User: The target is an aldehyde-activating protein from Pseudomonadota. Where does the starting antibody Fv sit on it?

Target: MLNASCHCGNIQLTIPKPESLTSCNCSICHRLAALWGNYPPQDVLLNIGQGGTEIYSHGDEYIHFHRCRKCGCTTHYTLTEKAGREKTAVNFRMVDPAAAQDIKVRRFDGADTWTFIDE

Starting design: VH: EVQLVESGGGLVKPGGSLRLSCAASGFKTDSRSSHWVRQTPEKRLEWVATITKDGDKTYFPDSVKGRFTISRDNAKNSLYLQMNSLRAEDTAVYYCARRPSSSDDIMSGRHLVWGQGTTVTVSS VL: DIVMTQTPLSLSVTPGQPASISCKSSQRLEGWFGFSNLNWYLQKPGQSPQLLIYYADNRASGVPDRFSGSGSGTDFTLKISRVEAEDVGVYYCMQRVGHDRTFGGGTKVEIK

Modelled complex:
Amino acid sequence: MLNASCHCGNIQLTIPKPESLTSCNCSICHRLAALWGNYPPQDVLLNIGQGGTEIYSHGDEYIHFHRCRKCGCTTHYTLTEKAGREKTAVNFRMVDPAAAQDIKVRRFDGADTWTFIDE
Amino acid sequence: EVQLVESGGGLVKPGGSLRLSCAASGFKTDSRSSHWVRQTPEKRLEWVATITKDGDKTYFPDSVKGRFTISRDNAKNSLYLQMNSLRAEDTAVYYCARRPSSSDDIMSGRHLVWGQGTTVTVSS
Amino acid sequence: DIVMTQTPLSLSVTPGQPASISCKSSQRLEGWFGFSNLNWYLQKPGQSPQLLIYYADNRASGVPDRFSGSGSGTDFTLKISRVEAEDVGVYYCMQRVGHDRTFGGGTKVEIK
């Protein structure tokens, strides 16, 4: 199991080690500099402290991006009811780099083709 | 409001060439990958070509590879299909298709808007 | 290439009755986000194909709720809870896992 947290510790996540991470180049993922590990929601142990969270959603609002209200780190995203399914993606920028250094990173062209790059 | 219009279809003899054009309105010219899809007389739909938004990569099925070329002119909001060495089995209605340029969403940005089609007939 | 097998080839339905169309793929269609890269199109007589369902179970804008998609992996279904005269046409499934697009053979839906 791996631990992820925002910078101030207000949001804590406990997750299994994934087979790979995804680096998406779409406009929001680029700005977040995010590395996504994807999970069934039941595999993510989430603890939100007294500081609380905020949600950002844009476009057709299929995705809620969650961030720490105290330090502003985007820790994970969830799918909205419009998506008709459930997933939690954890931002591995919130994981200690030493704990994640051996996990394969796949590049995804979310900005255009919706295919993995160089595969 | 948002439209793709194909042109350049016609009757051509086997071995001939034809150039199809697709003009887009209501889209940003360079934001999304674009496609050609054809519908045979038997009503089968067949993917024919893909070009990335900047034109730096193109993709074709084996049935047309080496004979067809796809290109775009983003300043003119236009997509092209150059068809060479045409065969009878290339007879079809040819559609251009692309993602809506306004979508930057993970979900809704992956569906396609289709044009009305242009007919290519390859016959002696 | 991913082969898409669509059944039945044609379907004649009494108005108001349900209809069901099957689409099977030779490979799993799961995408990066866990959504299936499977769309359904309807081509009405004299028209170009129009998007009906995307990512297996999401209705496109303006599509009535009598249309529903389901399935995952390699097995997908389109259902029409009550067929109406305007639903006549040819239904196609399409996969878009990679750069290629492959289509099912089509299902012609008619009113009897």

Expert: The site includes target aromatics W36, Y62, Y77 and W114, basic R85 and K87, and acidic D60 and D112. Heavy-chain CDR-H3 and light-chain CDR-L1 supply much of the contact. All structures and binding outcomes here are computed predictions, not measurements. Numbering is sequential along each chain.

User: Is binding preserved, improved or reduced following light-chain G34->D?

Expert: Improved, by prediction, so the substitution is kept. The CDR-L1 glycine offers only a backbone hydrogen bond to target R85. Aspartate forms salt bridges with both R85 and K87, suggesting that negative charge suits this basic patch.

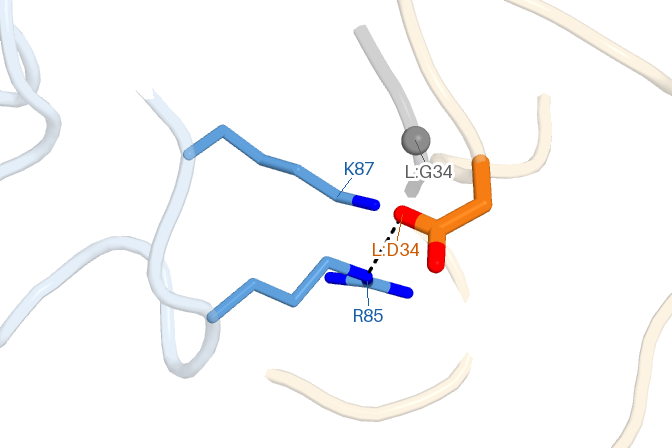
Light-chain G34->D, with the old residue gray, the new orange, and target R85 and K87 blue. The close-ups each come from a single predicted structure, whose polar contacts are dashed; only those that persist from model to model count as bonds in the text.

User: Does light-chain G98->H bind less or more avidly than the best design so far?

Expert: Far less avidly, as modelled. The CDR-L3 glycine makes a backbone hydrogen bond with target T113, whereas histidine merely grazes T115. A side chain may prevent the backbones from approaching.

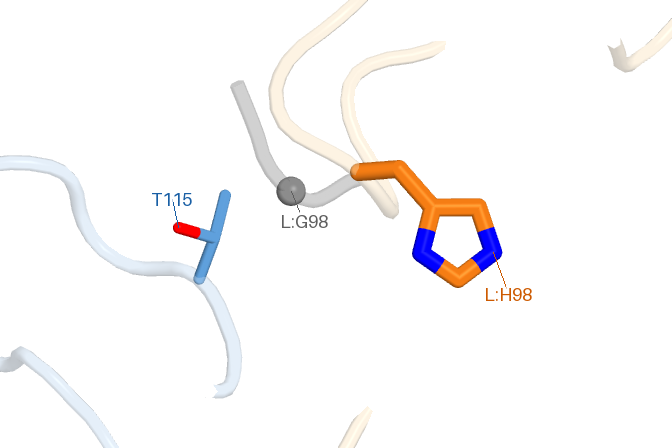
Light-chain G98->H near target T115, with the old binder laid onto the new pose.

User: Assess whether light-chain F33->A is likely to gain or lose affinity.

Expert: Likely to lose it. This CDR-L1 ring lies against target N38, Y77, K87 and A89. Alanine retains only K87, apparently too small to cover that surface.

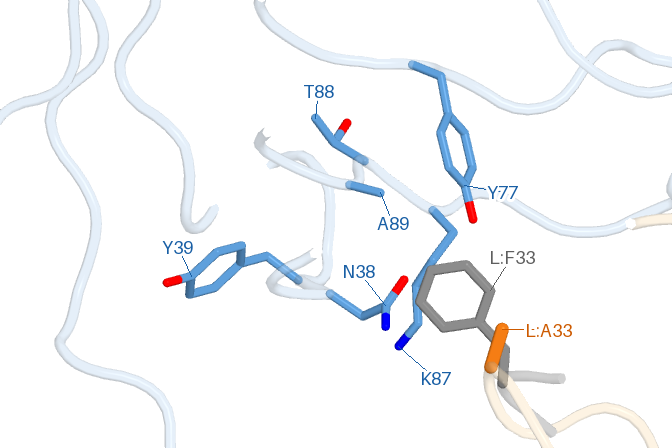
Light-chain F33->A with target N38, Y77, K87 and A89.

User: Does heavy-chain G109->N outperform the best design so far?

Expert: Yes, it is predicted to, and it is kept. This CDR-H3 position retains its backbone hydrogen bond to target D60, while the new amide packs against and hydrogen-bonds to D60 and Y62, plausibly explaining the gain.

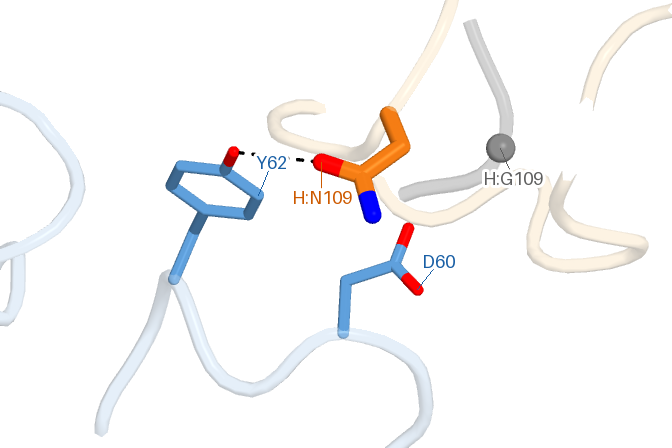
Heavy-chain G109->N with target D60 and Y62.

User: How does heavy-chain D105->G stack up against that design?

Expert: Far behind in predicted binding. The aspartate only skims target C26, I28, H58 and G59, and glycine skims C26 and W114, so direct contacts explain little. Glycine may loosen CDR-H3, since neighbouring residues lose contacts with target D60, S27 and F108.

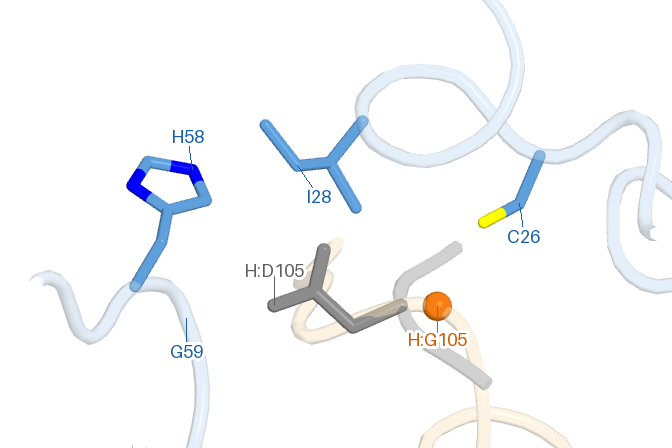
Heavy-chain D105->G with target C26, I28, H58 and G59.

User: Does light-chain W32->F preserve, improve or reduce binding?

Expert: It greatly reduces predicted binding. Tryptophan nestles among target T22, W36, Y77, F108 and W114 and hydrogen-bonds to Y77. Phenylalanine meets T22 and F116 in a shifted pose. Its smaller ring lacks a hydrogen-bond donor, so aromatic character alone seems insufficient.

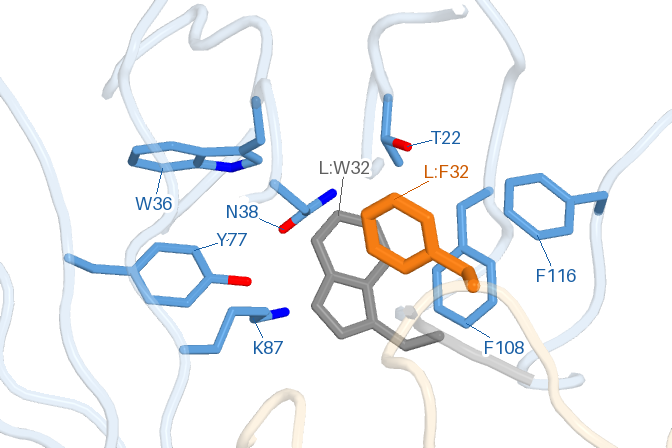
Light-chain W32->F with target T22, W36, Y77, F108 and F116.

User: With heavy-chain N109 now present, does light-chain F33->A bind less or more avidly than the best design so far?

Expert: Less avidly, the prediction again says. Packing against target N38, Y39 and K87 shrinks to N38 alone, so the ring appears useful in both backgrounds.

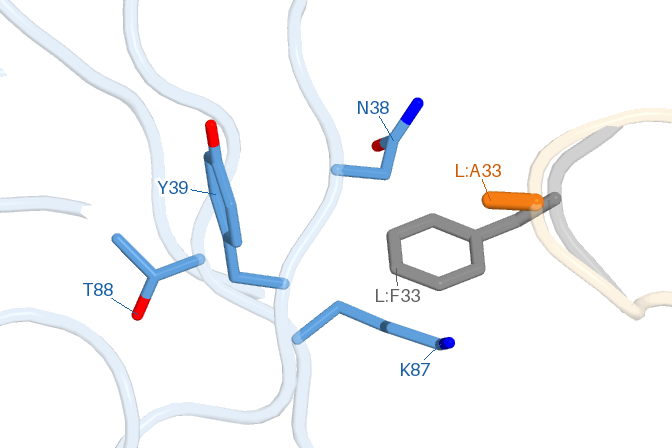
Light-chain F33->A with target N38, Y39, K87 and T88.

User: Is light-chain F35->I likely to gain or lose affinity?

Expert: It is expected to lose a great deal. Isoleucine keeps phenylalanine's contacts with target R85 and W114 but misses L79, and light-chain D34 loses its bonds to R85. The ring may also help position its neighbour.

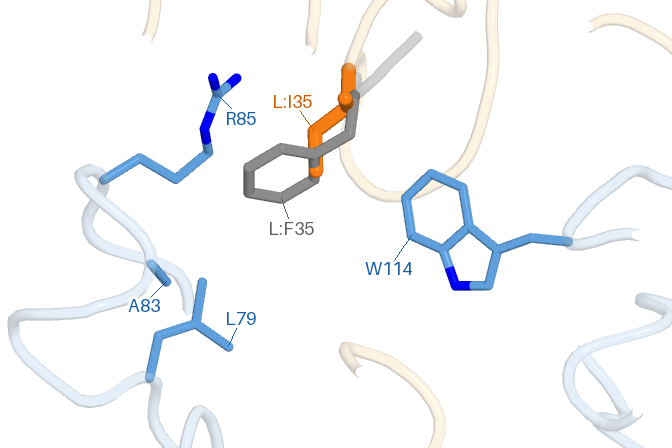
Light-chain F35->I with target L79, A83, R85 and W114.

User: Is it correct that light-chain Y55->I outperforms the best design so far?

Expert: No, it is predicted to underperform by a wide margin. The CDR-L2 tyrosine rests on target W114, while isoleucine only brushes R85, and the pose moves. A shorter, branched side chain probably cannot replace that aromatic contact.

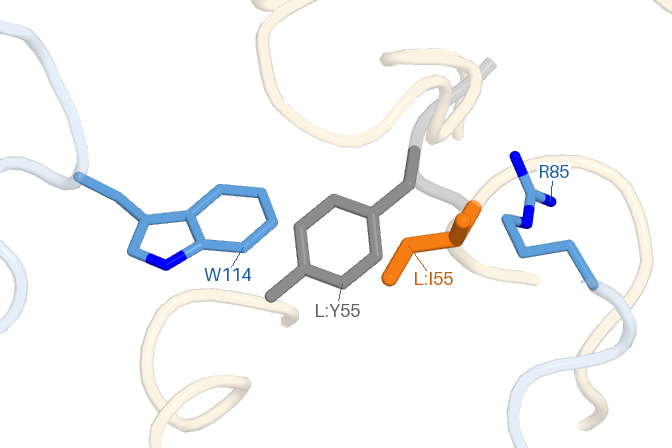
Light-chain Y55->I with target R85 and W114.

User: How does light-chain F35->G compare with the best design so far?

Expert: Far behind, as computed. Packing against target L79, R85 and W114 disappears, glycine finds no lasting contact, and the pose shifts. With isoleucine also falling short, this position seems to need a ring's reach or shape.

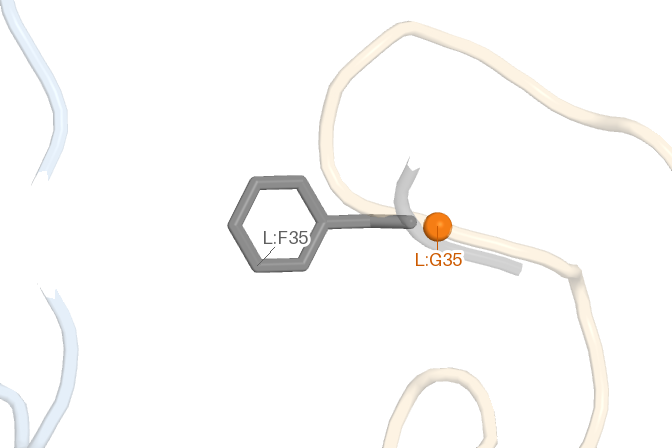
Light-chain F35->G, with the old binder laid onto the new pose.

User: Is binding preserved, improved or reduced following light-chain W32->Q?

Expert: Sharply reduced, by prediction. No reliable pose emerges, so glutamine's contacts are unknown. Presumably a flexible amide cannot replace tryptophan's broad face among target W36, Y77, F108 and W114.

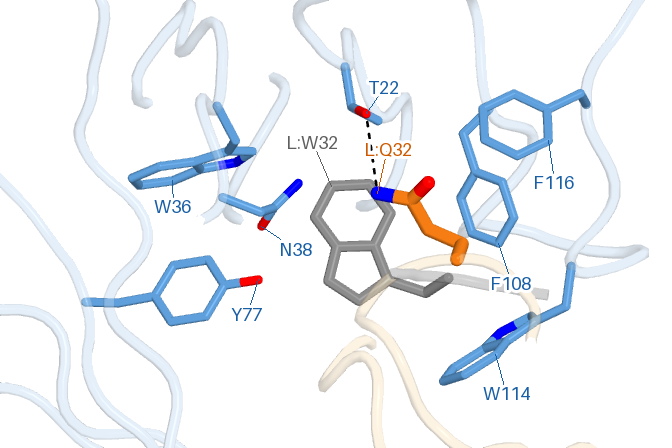
Light-chain W32->Q with target T22, W36, Y77, F108 and W114.

User: Does heavy-chain N109->D bind less or more avidly than the best design so far?

Expert: Far less avidly, as modelled. Asparagine's hydrogen bonds to target D60 and Y62 vanish, and aspartate has no stable partner in the altered pose. The two residues are similar in shape, so repulsion from D60 is the likely cause.

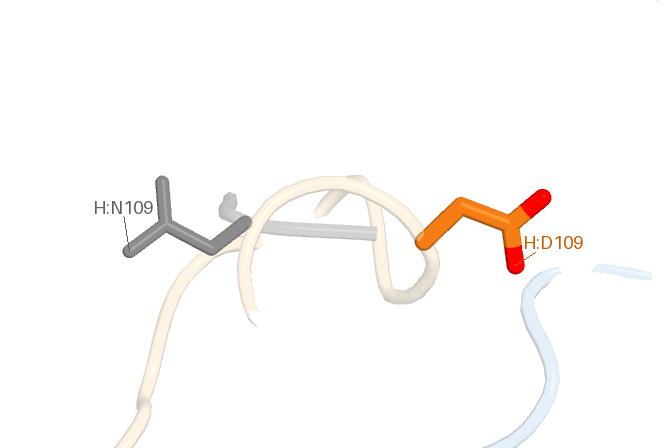
Heavy-chain N109->D, with the old binder laid onto the new pose.

User: Assess whether heavy-chain I106->Y is likely to gain or lose affinity.

Expert: A large loss is expected. Isoleucine fits against target C24, I63 and F108, with a backbone hydrogen bond to W114. Tyrosine instead meets C26, I28 and I63 as the pose shifts, suggesting it is too bulky for the original space.

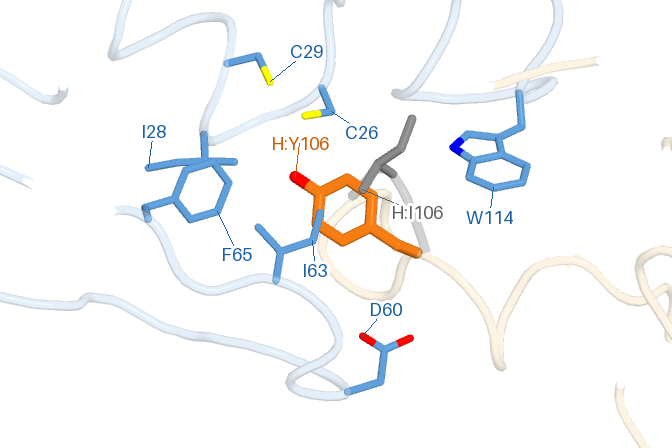
Heavy-chain I106->Y near target C26, I28, I63 and W114, with the old binder laid onto the new pose.

User: Does heavy-chain D104->N outperform the best design so far?

Expert: No, predicted performance is on par, so aspartate stays. It packs against target C26, S27 and A111 and hydrogen-bonds to S27. Asparagine retains A111 and bonds to S27 backbone to backbone, so the charge seems dispensable.

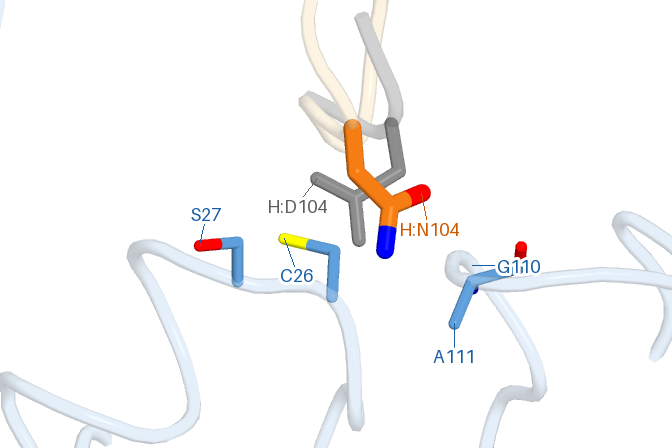
Heavy-chain D104->N with target C26, S27 and A111.

User: How does light-chain N58->V stack up against the best design so far?

Expert: Behind it in predicted binding. The CDR-L2 asparagine hydrogen-bonds to the backbone of target A83. Valine's nonpolar side chain cannot, and only grazes A83, G84 and R85, which probably accounts for the drop.

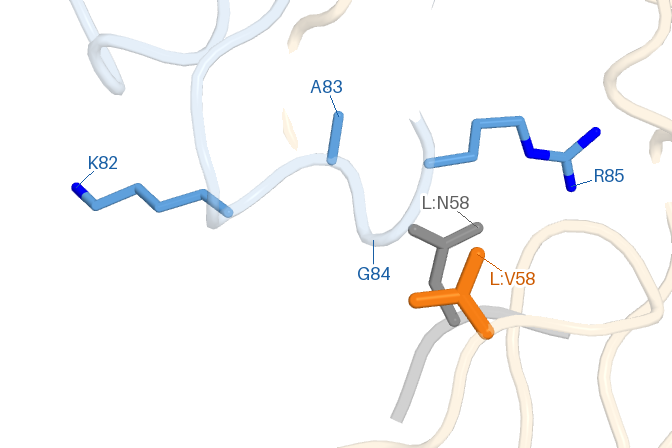
Light-chain N58->V with target A83, G84 and R85.

User: Does heavy-chain D104->T preserve, improve or reduce binding?

Expert: It greatly reduces predicted binding. Threonine trades the contacts with target C26, S27 and A111 for a hydrogen bond to H58, and the pose changes. Since neutral asparagine is tolerated, branching near the backbone is a likelier cause than lost charge.

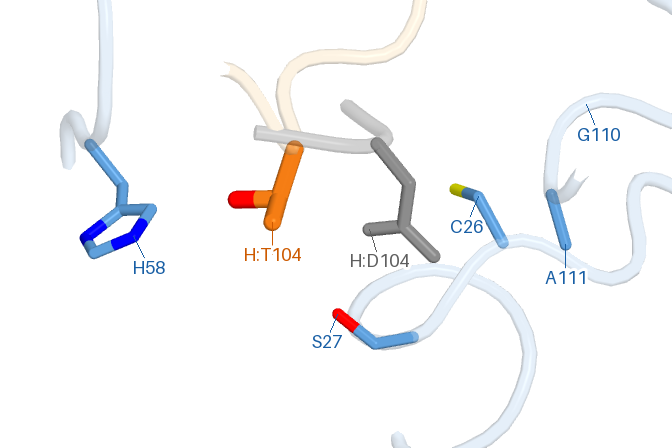
Heavy-chain D104->T with target C26, S27, H58 and A111.

User: Does heavy-chain M107->L bind less or more avidly than the best design so far?

Expert: More avidly, by prediction, and it is kept. Both side chains pack against target Y62, I63 and W114, so those contacts do not explain the gain. Heavy-chain D105 now packs against and hydrogen-bonds to target H58, hinting that leucine settles the loop differently.

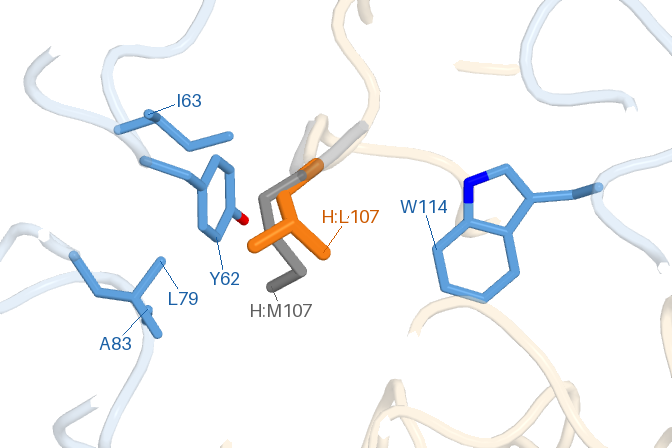
Heavy-chain M107->L with target Y62, I63 and W114.

User: Which variant is best overall?

Expert: The one combining light-chain G34->D with heavy-chain M107->L/G109->N. It is predicted to bind far better than the start, with a confidently modelled interface.

Final design: VH: EVQLVESGGGLVKPGGSLRLSCAASGFKTDSRSSHWVRQTPEKRLEWVATITKDGDKTYFPDSVKGRFTISRDNAKNSLYLQMNSLRAEDTAVYYCARRPSSSDDILSNRHLVWGQGTTVTVSS VL: DIVMTQTPLSLSVTPGQPASISCKSSQRLEGWFDFSNLNWYLQKPGQSPQLLIYYADNRASGVPDRFSGSGSGTDFTLKISRVEAEDVGVYYCMQRVGHDRTFGGGTKVEIK

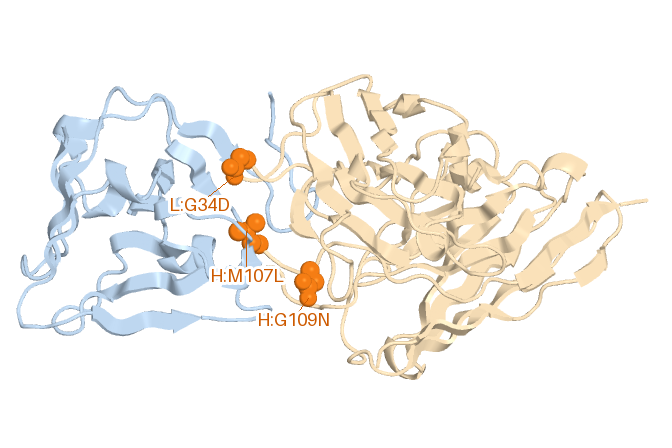
The final complex, with the target pale blue, the binder pale orange and the substituted side chains as orange spheres.

User: What does this target want from a binder?

Expert: On the light chain, the predictions favor large aromatics: W32 among target W36, Y77 and F108, F33 against target N38, and F35 and Y55 against target W114. Beside them, they favor acidic D34 facing target R85 and K87, and a hydrogen-bonding N58 by the backbone of target A83.

On the heavy chain, they favor aliphatic I106 and L107 near target I63 and W114, and a neutral amide at 109 for target D60 and Y62. Position 104 accepts aspartate or asparagine beside target S27, and D105 is worth retaining near target H58.

They disfavor shrinking the light-chain aromatics, putting valine at light-chain 58, or replacing light-chain G98, whose backbone meets target T113, with histidine. In CDR-H3, they argue against threonine at 104, glycine at 105, a bulky ring at 106 and negative charge at 109.